The target is ribosome-binding factor A from [Eubacterium] brachy, a bacterial protein that helps the small ribosomal subunit mature. The starting antibody Fv sits across strands, neighbouring helices and an acidic loop.

Target sequence: MGRGYRAGRLGEEIRKVASELLIHQLKDPRLMTGMVGVTGVDVSADGSYATIYMSYLPVGDMDNLNVEKAKKDVIEAMEHSKGIIKREIGKHVKIRHIPELLFKYDKSLDYGRRIDELIEQVHKDEE

Starting design: VH: QVQLQESGPGLVKPSETLSLTCSVSGASINNRLWIWIRQPAGKGLEWIGRFFTPQFPYYNPSLRSRVTMSVDTSKNQFSLKLTSVTAADTAVYYCARQGVGGKRGAVIDYWGQGTLVTVSS VL: DIQMTQSPATLSASVGDRVSITCRASQSIRSYLAWYQQKPGKAPKLLIYKASTLQSGVPSRFSGSGSGSEFTLTISSLQPDDFAIYYCQQSRGASFTFGQGTKVEIK

Here is the predicted structure of the unmutated complex.
Amino acid sequence: MGRGYRAGRLGEEIRKVASELLIHQLKDPRLMTGMVGVTGVDVSADGSYATIYMSYLPVGDMDNLNVEKAKKDVIEAMEHSKGIIKREIGKHVKIRHIPELLFKYDKSLDYGRRIDELIEQVHKDEE
Amino acid sequence: QVQLQESGPGLVKPSETLSLTCSVSGASINNRLWIWIRQPAGKGLEWIGRFFTPQFPYYNPSLRSRVTMSVDTSKNQFSLKLTSVTAADTAVYYCARQGVGGKRGAVIDYWGQGTLVTVSS
Amino acid sequence: DIQMTQSPATLSASVGDRVSITCRASQSIRSYLAWYQQKPGKAPKLLIYKASTLQSGVPSRFSGSGSGSEFTLTISSLQPDDFAIYYCQQSRGASFTFGQGTKVEIK
Repeated sequence: MGRGYRAGRLGEEIRKVASELLIHQLKDPRLMTGMVGVTGVDVSADGSYATIYMSYLPVGDMDNLNVEKAKKDVIEAMEHSKGIIKREIGKHVKIRHIPELLFKYDKSLDYGRRIDELIEQVHKDEE
Repeated sequence: QVQLQESGPGLVKPSETLSLTCSVSGASINNRLWIWIRQPAGKGLEWIGRFFTPQFPYYNPSLRSRVTMSVDTSKNQFSLKLTSVTAADTAVYYCARQGVGGKRGAVIDYWGQGTLVTVSS
Repeated sequence: DIQMTQSPATLSASVGDRVSITCRASQSIRSYLAWYQQKPGKAPKLLIYKASTLQSGVPSRFSGSGSGSEFTLTISSLQPDDFAIYYCQQSRGASFTFGQGTKVEIK
């Protein structure tokens, strides 16, 4: 069956730009406390807003990490980088108006306190 | 039984992109942490980066502007690209798997045999 | 980044000797430290994790101790198979860093 959904096309282009910046260019130390990813982008029907969905996986010393604070700090760092992200969207995506950016966590992919458990479970299943 | 094998060109010209692939056998590439590490001749080990899935890379801050890791699940392989190379990037490159760590600490439990990449005109 | 400094850089010893290698972290890594052995032309092999826990299959003559910022790998009675380069590695931070290595060679 054909897919009549065009809303994801702009979202996918924005996802690529935001992900590239996050992975390779943004230097805010709050982005460096764990593995941070852009998992998706939903653009509003009229193109006025783009919601950039984030995920956070902590690594290292989990016993000393306040995961909820670290996740909040990531959102704040992305908010502080909003101007840079918008400029890069304008360079790479041909659109009349750059959407306003919203940053939220992807609740379906909350690995925050579970990554070591996930890895441990896979190891056990392979034994 | 789990085996990792690096492959790719052994010689890369300055300013070009170093490109390596790790073939994984004896285990699925899914739901694992995969790592690249390098070792210049006669020197220590330098961690390049890790990823869990394409959405969750984490690269060494000193290299991250030049590093991309990727995965091909249909071939059970993962890859490294390092752009704008110089002679300082000459090293033996290892692919590896990060083992069970968490509260016990992350460790590197499976290593490839290593492949030398020389950056030279 | 957390810097790891090993000493000595080279250690000359005889079979049967007790040898010790130290690893110092630039900040506390609690017990998030591993030791690796690397022989010429081979990839490193895990010996000890979480500072003091022996990896399966590693001979009991290897032991690790320490916490915080200073750690020691000890080989109680050096064997011919133990002449190699040893690396420490911290995993407390999101980035892994290694010591520069200690070569244990025959006297």

Residues marked VH or VL are the antibody's and all others are the target's, numbered sequentially along each chain. Every structure and every verdict on binding here is computed, and none is measured. Each trial makes a swap in the baseline, the best design so far.

## Trial 1: VL Ala94

Problem: VL Ala94, in CDR-L3, only grazes Met32, Thr33 and Val59. What happens if it becomes Val?

Solution: The swap is predicted to be advantageous and joins the baseline. Valine rests against Thr33 and Gly34, probably filling space that alanine leaves empty.

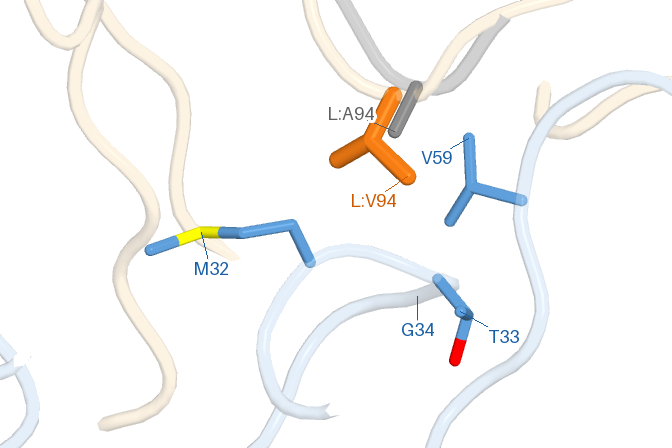
VL Ala94 to Val beside Met32, Thr33, Gly34 and Val59, with the old side chain gray, the new one orange and target residues blue. The close-ups each come from a single predicted structure, whose polar contacts are dashed; only those that persist from model to model count as bonds in the text.

## Trial 2: VL Arg92

Problem: VL Arg92, in CDR-L3, lies against Asp61, making a salt bridge and a backbone hydrogen bond. Can Met replace it?

Solution: The variant is expected to be a weaker binder. Only the backbone bond survives, suggesting that the positive charge matters beside this acidic loop.

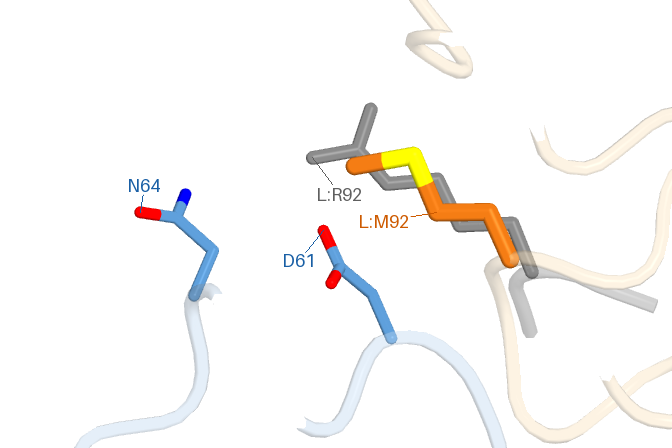
VL Arg92 to Met, with Asp61 and Asn64.

## Trial 3: VL Tyr32

Problem: VL Tyr32, in CDR-L1, touches Asp61 and hydrogen-bonds to it and Asp63. How does Ser compare?

Solution: It underperforms in silico. Serine keeps the Asp61 contacts but loses Asp63, and the pose shifts. A hydroxyl apparently needs tyrosine's reach here.

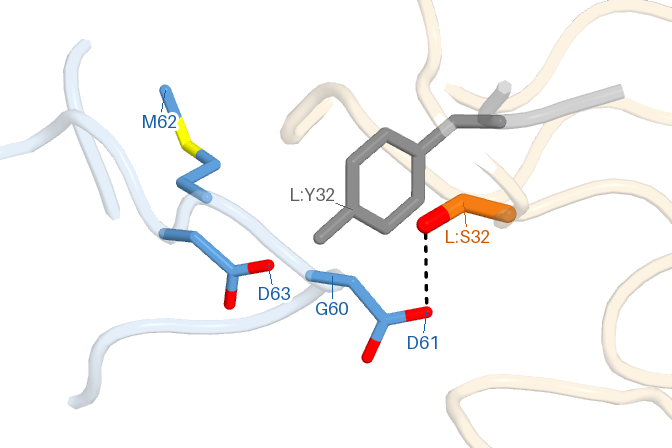
VL Tyr32 to Ser, with Gly60, Asp61, Met62 and Asp63.

## Trial 4: VH Tyr110

Problem: VH Tyr110, in CDR-H3, brushes Asp125 and Glu126. What does swapping it to Ser do?

Solution: The swap is predicted to be tolerated, and the baseline stays. Serine makes no lasting target contact, so the ring probably contributes little.

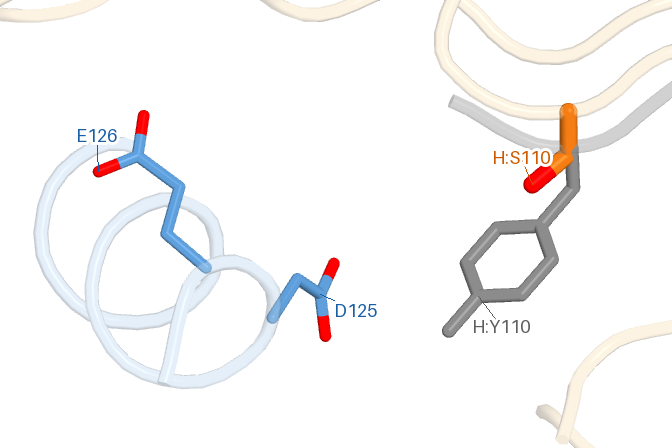
VH Tyr110 to Ser, with Asp125 and Glu126.

## Trial 5: VL Gly93

Problem: VL Gly93, in CDR-L3, lightly touches Gly60. How does Asp fare here?

Solution: It is predicted to be damaging. Aspartate finds no steady partner. Its charge may be unwelcome near the acidic loop, or CDR-L3 may need glycine's flexibility, but the contacts do not settle this.

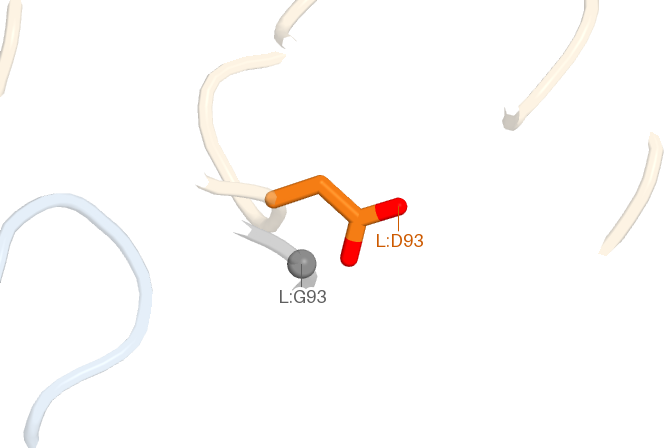
VL Gly93 to Asp, with no target residue close enough to draw.

## Trial 6: VH Gly101

Problem: VH Gly101, in CDR-H3, skims Gly60 and Met62. What follows from a swap to Trp?

Solution: The variant outperforms in silico and becomes the baseline. The pose shifts, the ring lies against Val59 and Gly60, and the residue's backbone hydrogen-bonds to Asp116. VH Arg32 also moves from Gln121 to His123. The gain may come from both the added surface and the new seating.

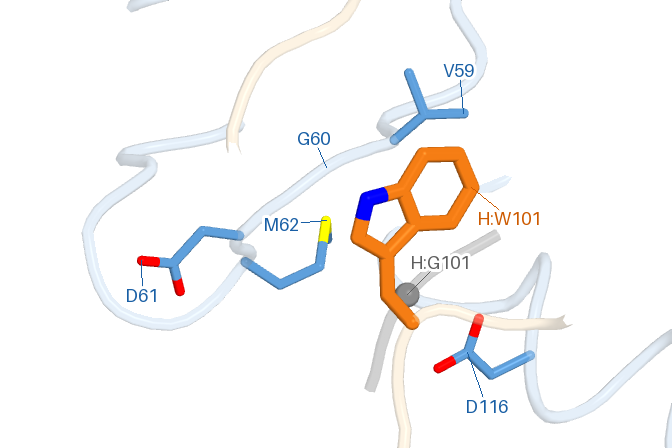
VH Gly101 to Trp, with Val59, Gly60, Asp61, Met62 and Asp116.

## Trial 7: VH Tyr59

Problem: VH Tyr59, in CDR-H2, leans on Ile23 and His24. Can Leu do the same job?

Solution: The design is expected to be a much weaker binder. Leucine keeps Ile23 but loses His24, and CDR-H1 contacts with Val122 and His123 disappear too. A broad aromatic ring probably spans this patch better.

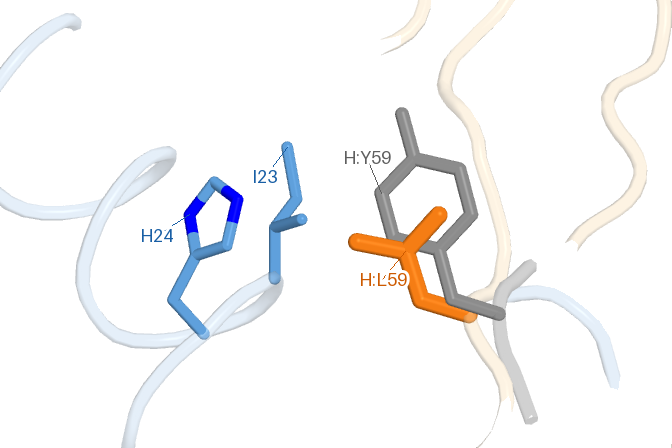
VH Tyr59 to Leu, with Ile23 and His24.

## Trial 8: VH Arg32

Problem: VH Arg32, in CDR-H1, rests against His123 and hydrogen-bonds to it. What if it becomes Asn?

Solution: The swap is predicted to be severely damaging. Asparagine keeps the hydrogen bond but not the packing, and nearby contacts with Ile115, Asp116 and Val122 are lost. Arginine's length seems to help hold this helix.

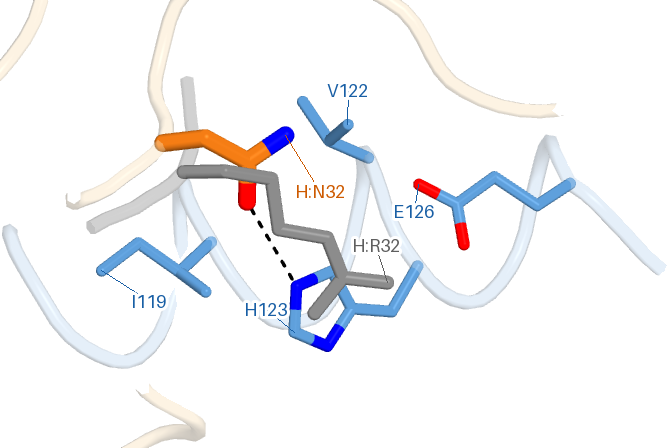
VH Arg32 to Asn, with Ile119, Val122, His123 and Glu126.

## Trial 9: VH Phe56

Problem: VH Phe56, in CDR-H2, nestles among Met35, Ser55, Leu57 and Tyr111. What does Asp do in its place?

Solution: It underperforms badly in silico, and the complex cannot be modelled with confidence. Burying a charge in this largely hydrophobic patch is the likely cost.

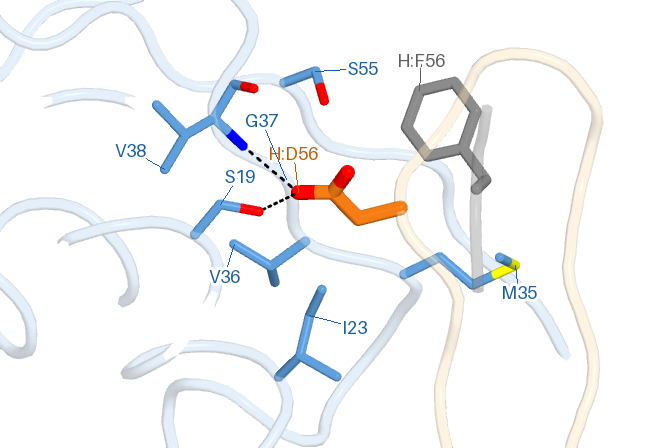
VH Phe56 to Asp, with Ser19, Ile23, Met35, Val36, Gly37, Val38 and Ser55.

## Trial 10: VH Gly102

Problem: VH Gly102, in CDR-H3, hydrogen-bonds to Asp116 through its backbone. How does Pro compare?

Solution: A much weaker binder is expected. Proline touches Ile119, but the Asp116 bond vanishes and the pose shifts. Proline has no backbone NH to donate and restricts the loop, either of which could explain the loss.

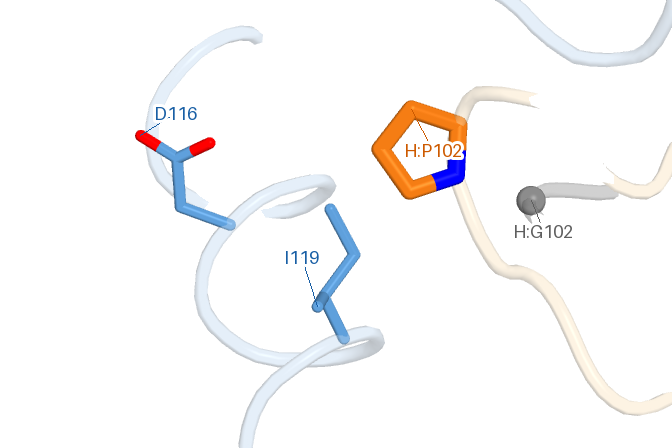
VH Gly102 to Pro, with Asp116 and Ile119.

## Trial 11: VH Phe56

Problem: The baseline still has VH Phe56 against Met35, Ser55, Leu57 and Tyr111. What about Leu?

Solution: This swap is predicted to be advantageous and is carried forward. Leucine keeps Met35, Leu57 and Tyr111 and touches Val36 in place of Ser55. The patch appears to want a hydrophobic side chain, and a branched one may fit better than a flat ring.

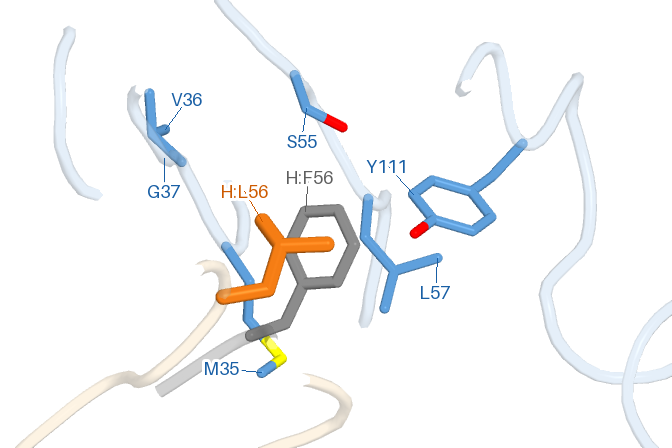
VH Phe56 to Leu, with Met35, Val36, Gly37, Ser55, Leu57 and Tyr111.

## Trial 12: VH Val100

Problem: VH Val100, in CDR-H3, sits against Asp116 and Ile119. What changes with Ser?

Solution: The variant performs about equally in silico, so valine stays. Serine keeps both neighbours and adds a hydrogen bond to Asp116, while backbone bonds from CDR-H1 to His123 are lost. Gains and losses may cancel.

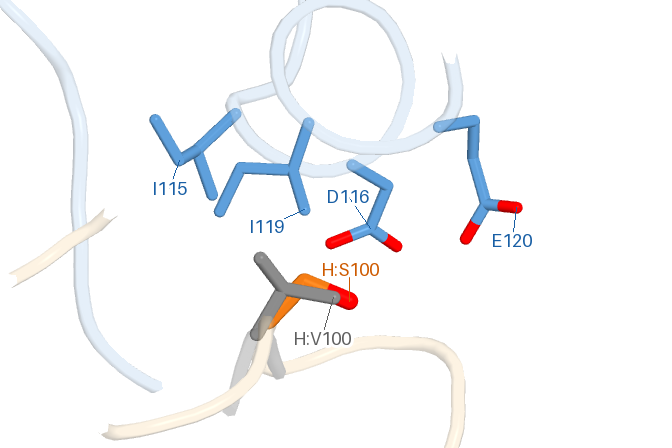
VH Val100 to Ser, with Ile115, Asp116, Ile119 and Glu120.

## Trial 13: VH Arg32

Problem: In the present baseline, VH Arg32 touches Ile119 as well as His123, to which it still hydrogen-bonds. How does Asn fare in this setting?

Solution: It is predicted to be damaging, though less so than before. Asparagine holds no steady contact, the pose shifts, and neighbouring backbone bonds to His123 disappear. Again the shorter side chain seems unable to secure the helix.

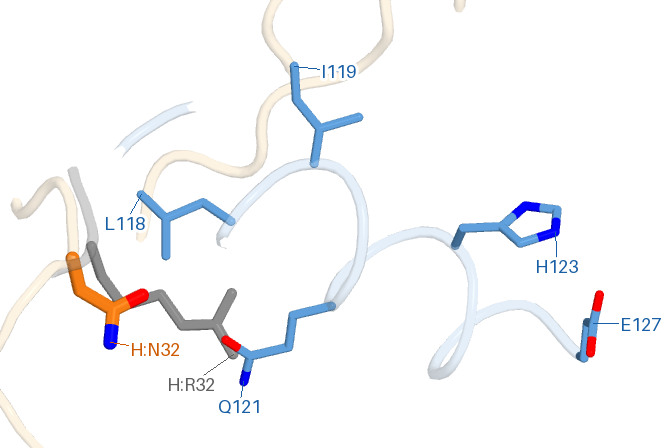
VH Arg32 to Asn, with Leu118, Ile119, Gln121, His123 and Glu127.

## Trial 14: VH Pro57

Problem: VH Pro57, in CDR-H2, touches Ile23. What is the effect of Leu?

Solution: The variant is expected to be a weaker binder. Leucine still touches Ile23, so the local contacts do not explain the drop. Proline may be holding the loop in shape.

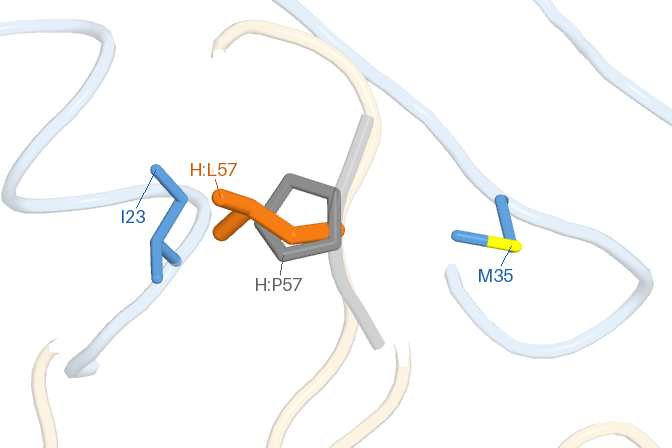
VH Pro57 to Leu, with Ile23 and Met35.

## Trial 15: VH Leu56

Problem: VH Leu56 contacts Met35, Val36, Leu57 and Tyr111. How does its isomer Ile compare?

Solution: The swap is predicted to be tolerated, with no clear gain, and leucine stays. Isoleucine loses Leu57 but keeps the rest, suggesting that either branched shape suits the patch.

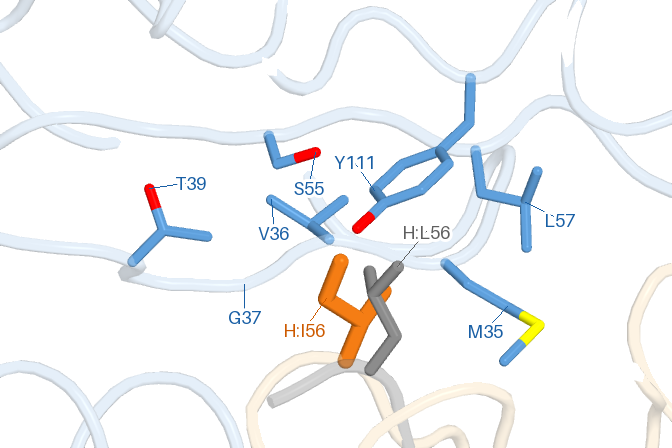
VH Leu56 to Ile, with Met35, Val36, Gly37, Thr39, Ser55, Leu57 and Tyr111.

## What the target wants

The best design carries VL Ala94 to Val, VH Gly101 to Trp and VH Phe56 to Leu. It is expected to be a much stronger binder than the start, and its interface is modelled with confidence.

Final design: VH: QVQLQESGPGLVKPSETLSLTCSVSGASINNRLWIWIRQPAGKGLEWIGRFFTPQLPYYNPSLRSRVTMSVDTSKNQFSLKLTSVTAADTAVYYCARQGVWGKRGAVIDYWGQGTLVTVSS VL: DIQMTQSPATLSASVGDRVSITCRASQSIRSYLAWYQQKPGKAPKLLIYKASTLQSGVPSRFSGSGSGSEFTLTISSLQPDDFAIYYCQQSRGVSFTFGQGTKVEIK

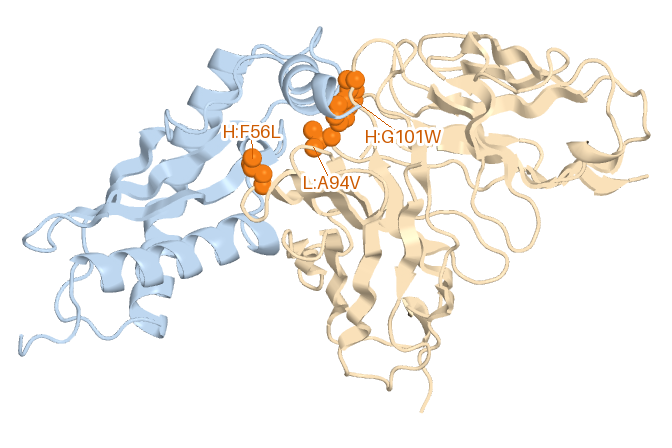
The final complex, with the target pale blue, the binder pale orange and side chains that differ from the start as orange spheres.

The predictions favor a hydrophobic centre, with Leu or Ile at VH 56 against Met35, Val36 and Tyr111. VH Leu33 and VH Phe52, never swapped, extend that surface to Ile115 and Ile119. Added bulk is favored at VL 94, where Val meets Thr33, Gly34 and Val59, and at VH 101, where Trp covers Val59 and Gly60.

Around this centre, the predictions favor the long VH Arg32 at His123, the aromatic VH Tyr59 at Ile23 and His24 with VH Pro57 nearby, and VH Gly102 bonding to Asp116. The acidic loop around Asp61 suits the positive VL Arg92 and the hydrogen-bonding VL Tyr32. VH 100 and VH 110 each accept Ser.

They disfavor Asp at VH 56 or VL 93, Pro at VH 102, Leu at VH 57, loss of the charge at VL 92, and shorter side chains at VH 32, VH 59 and VL 32.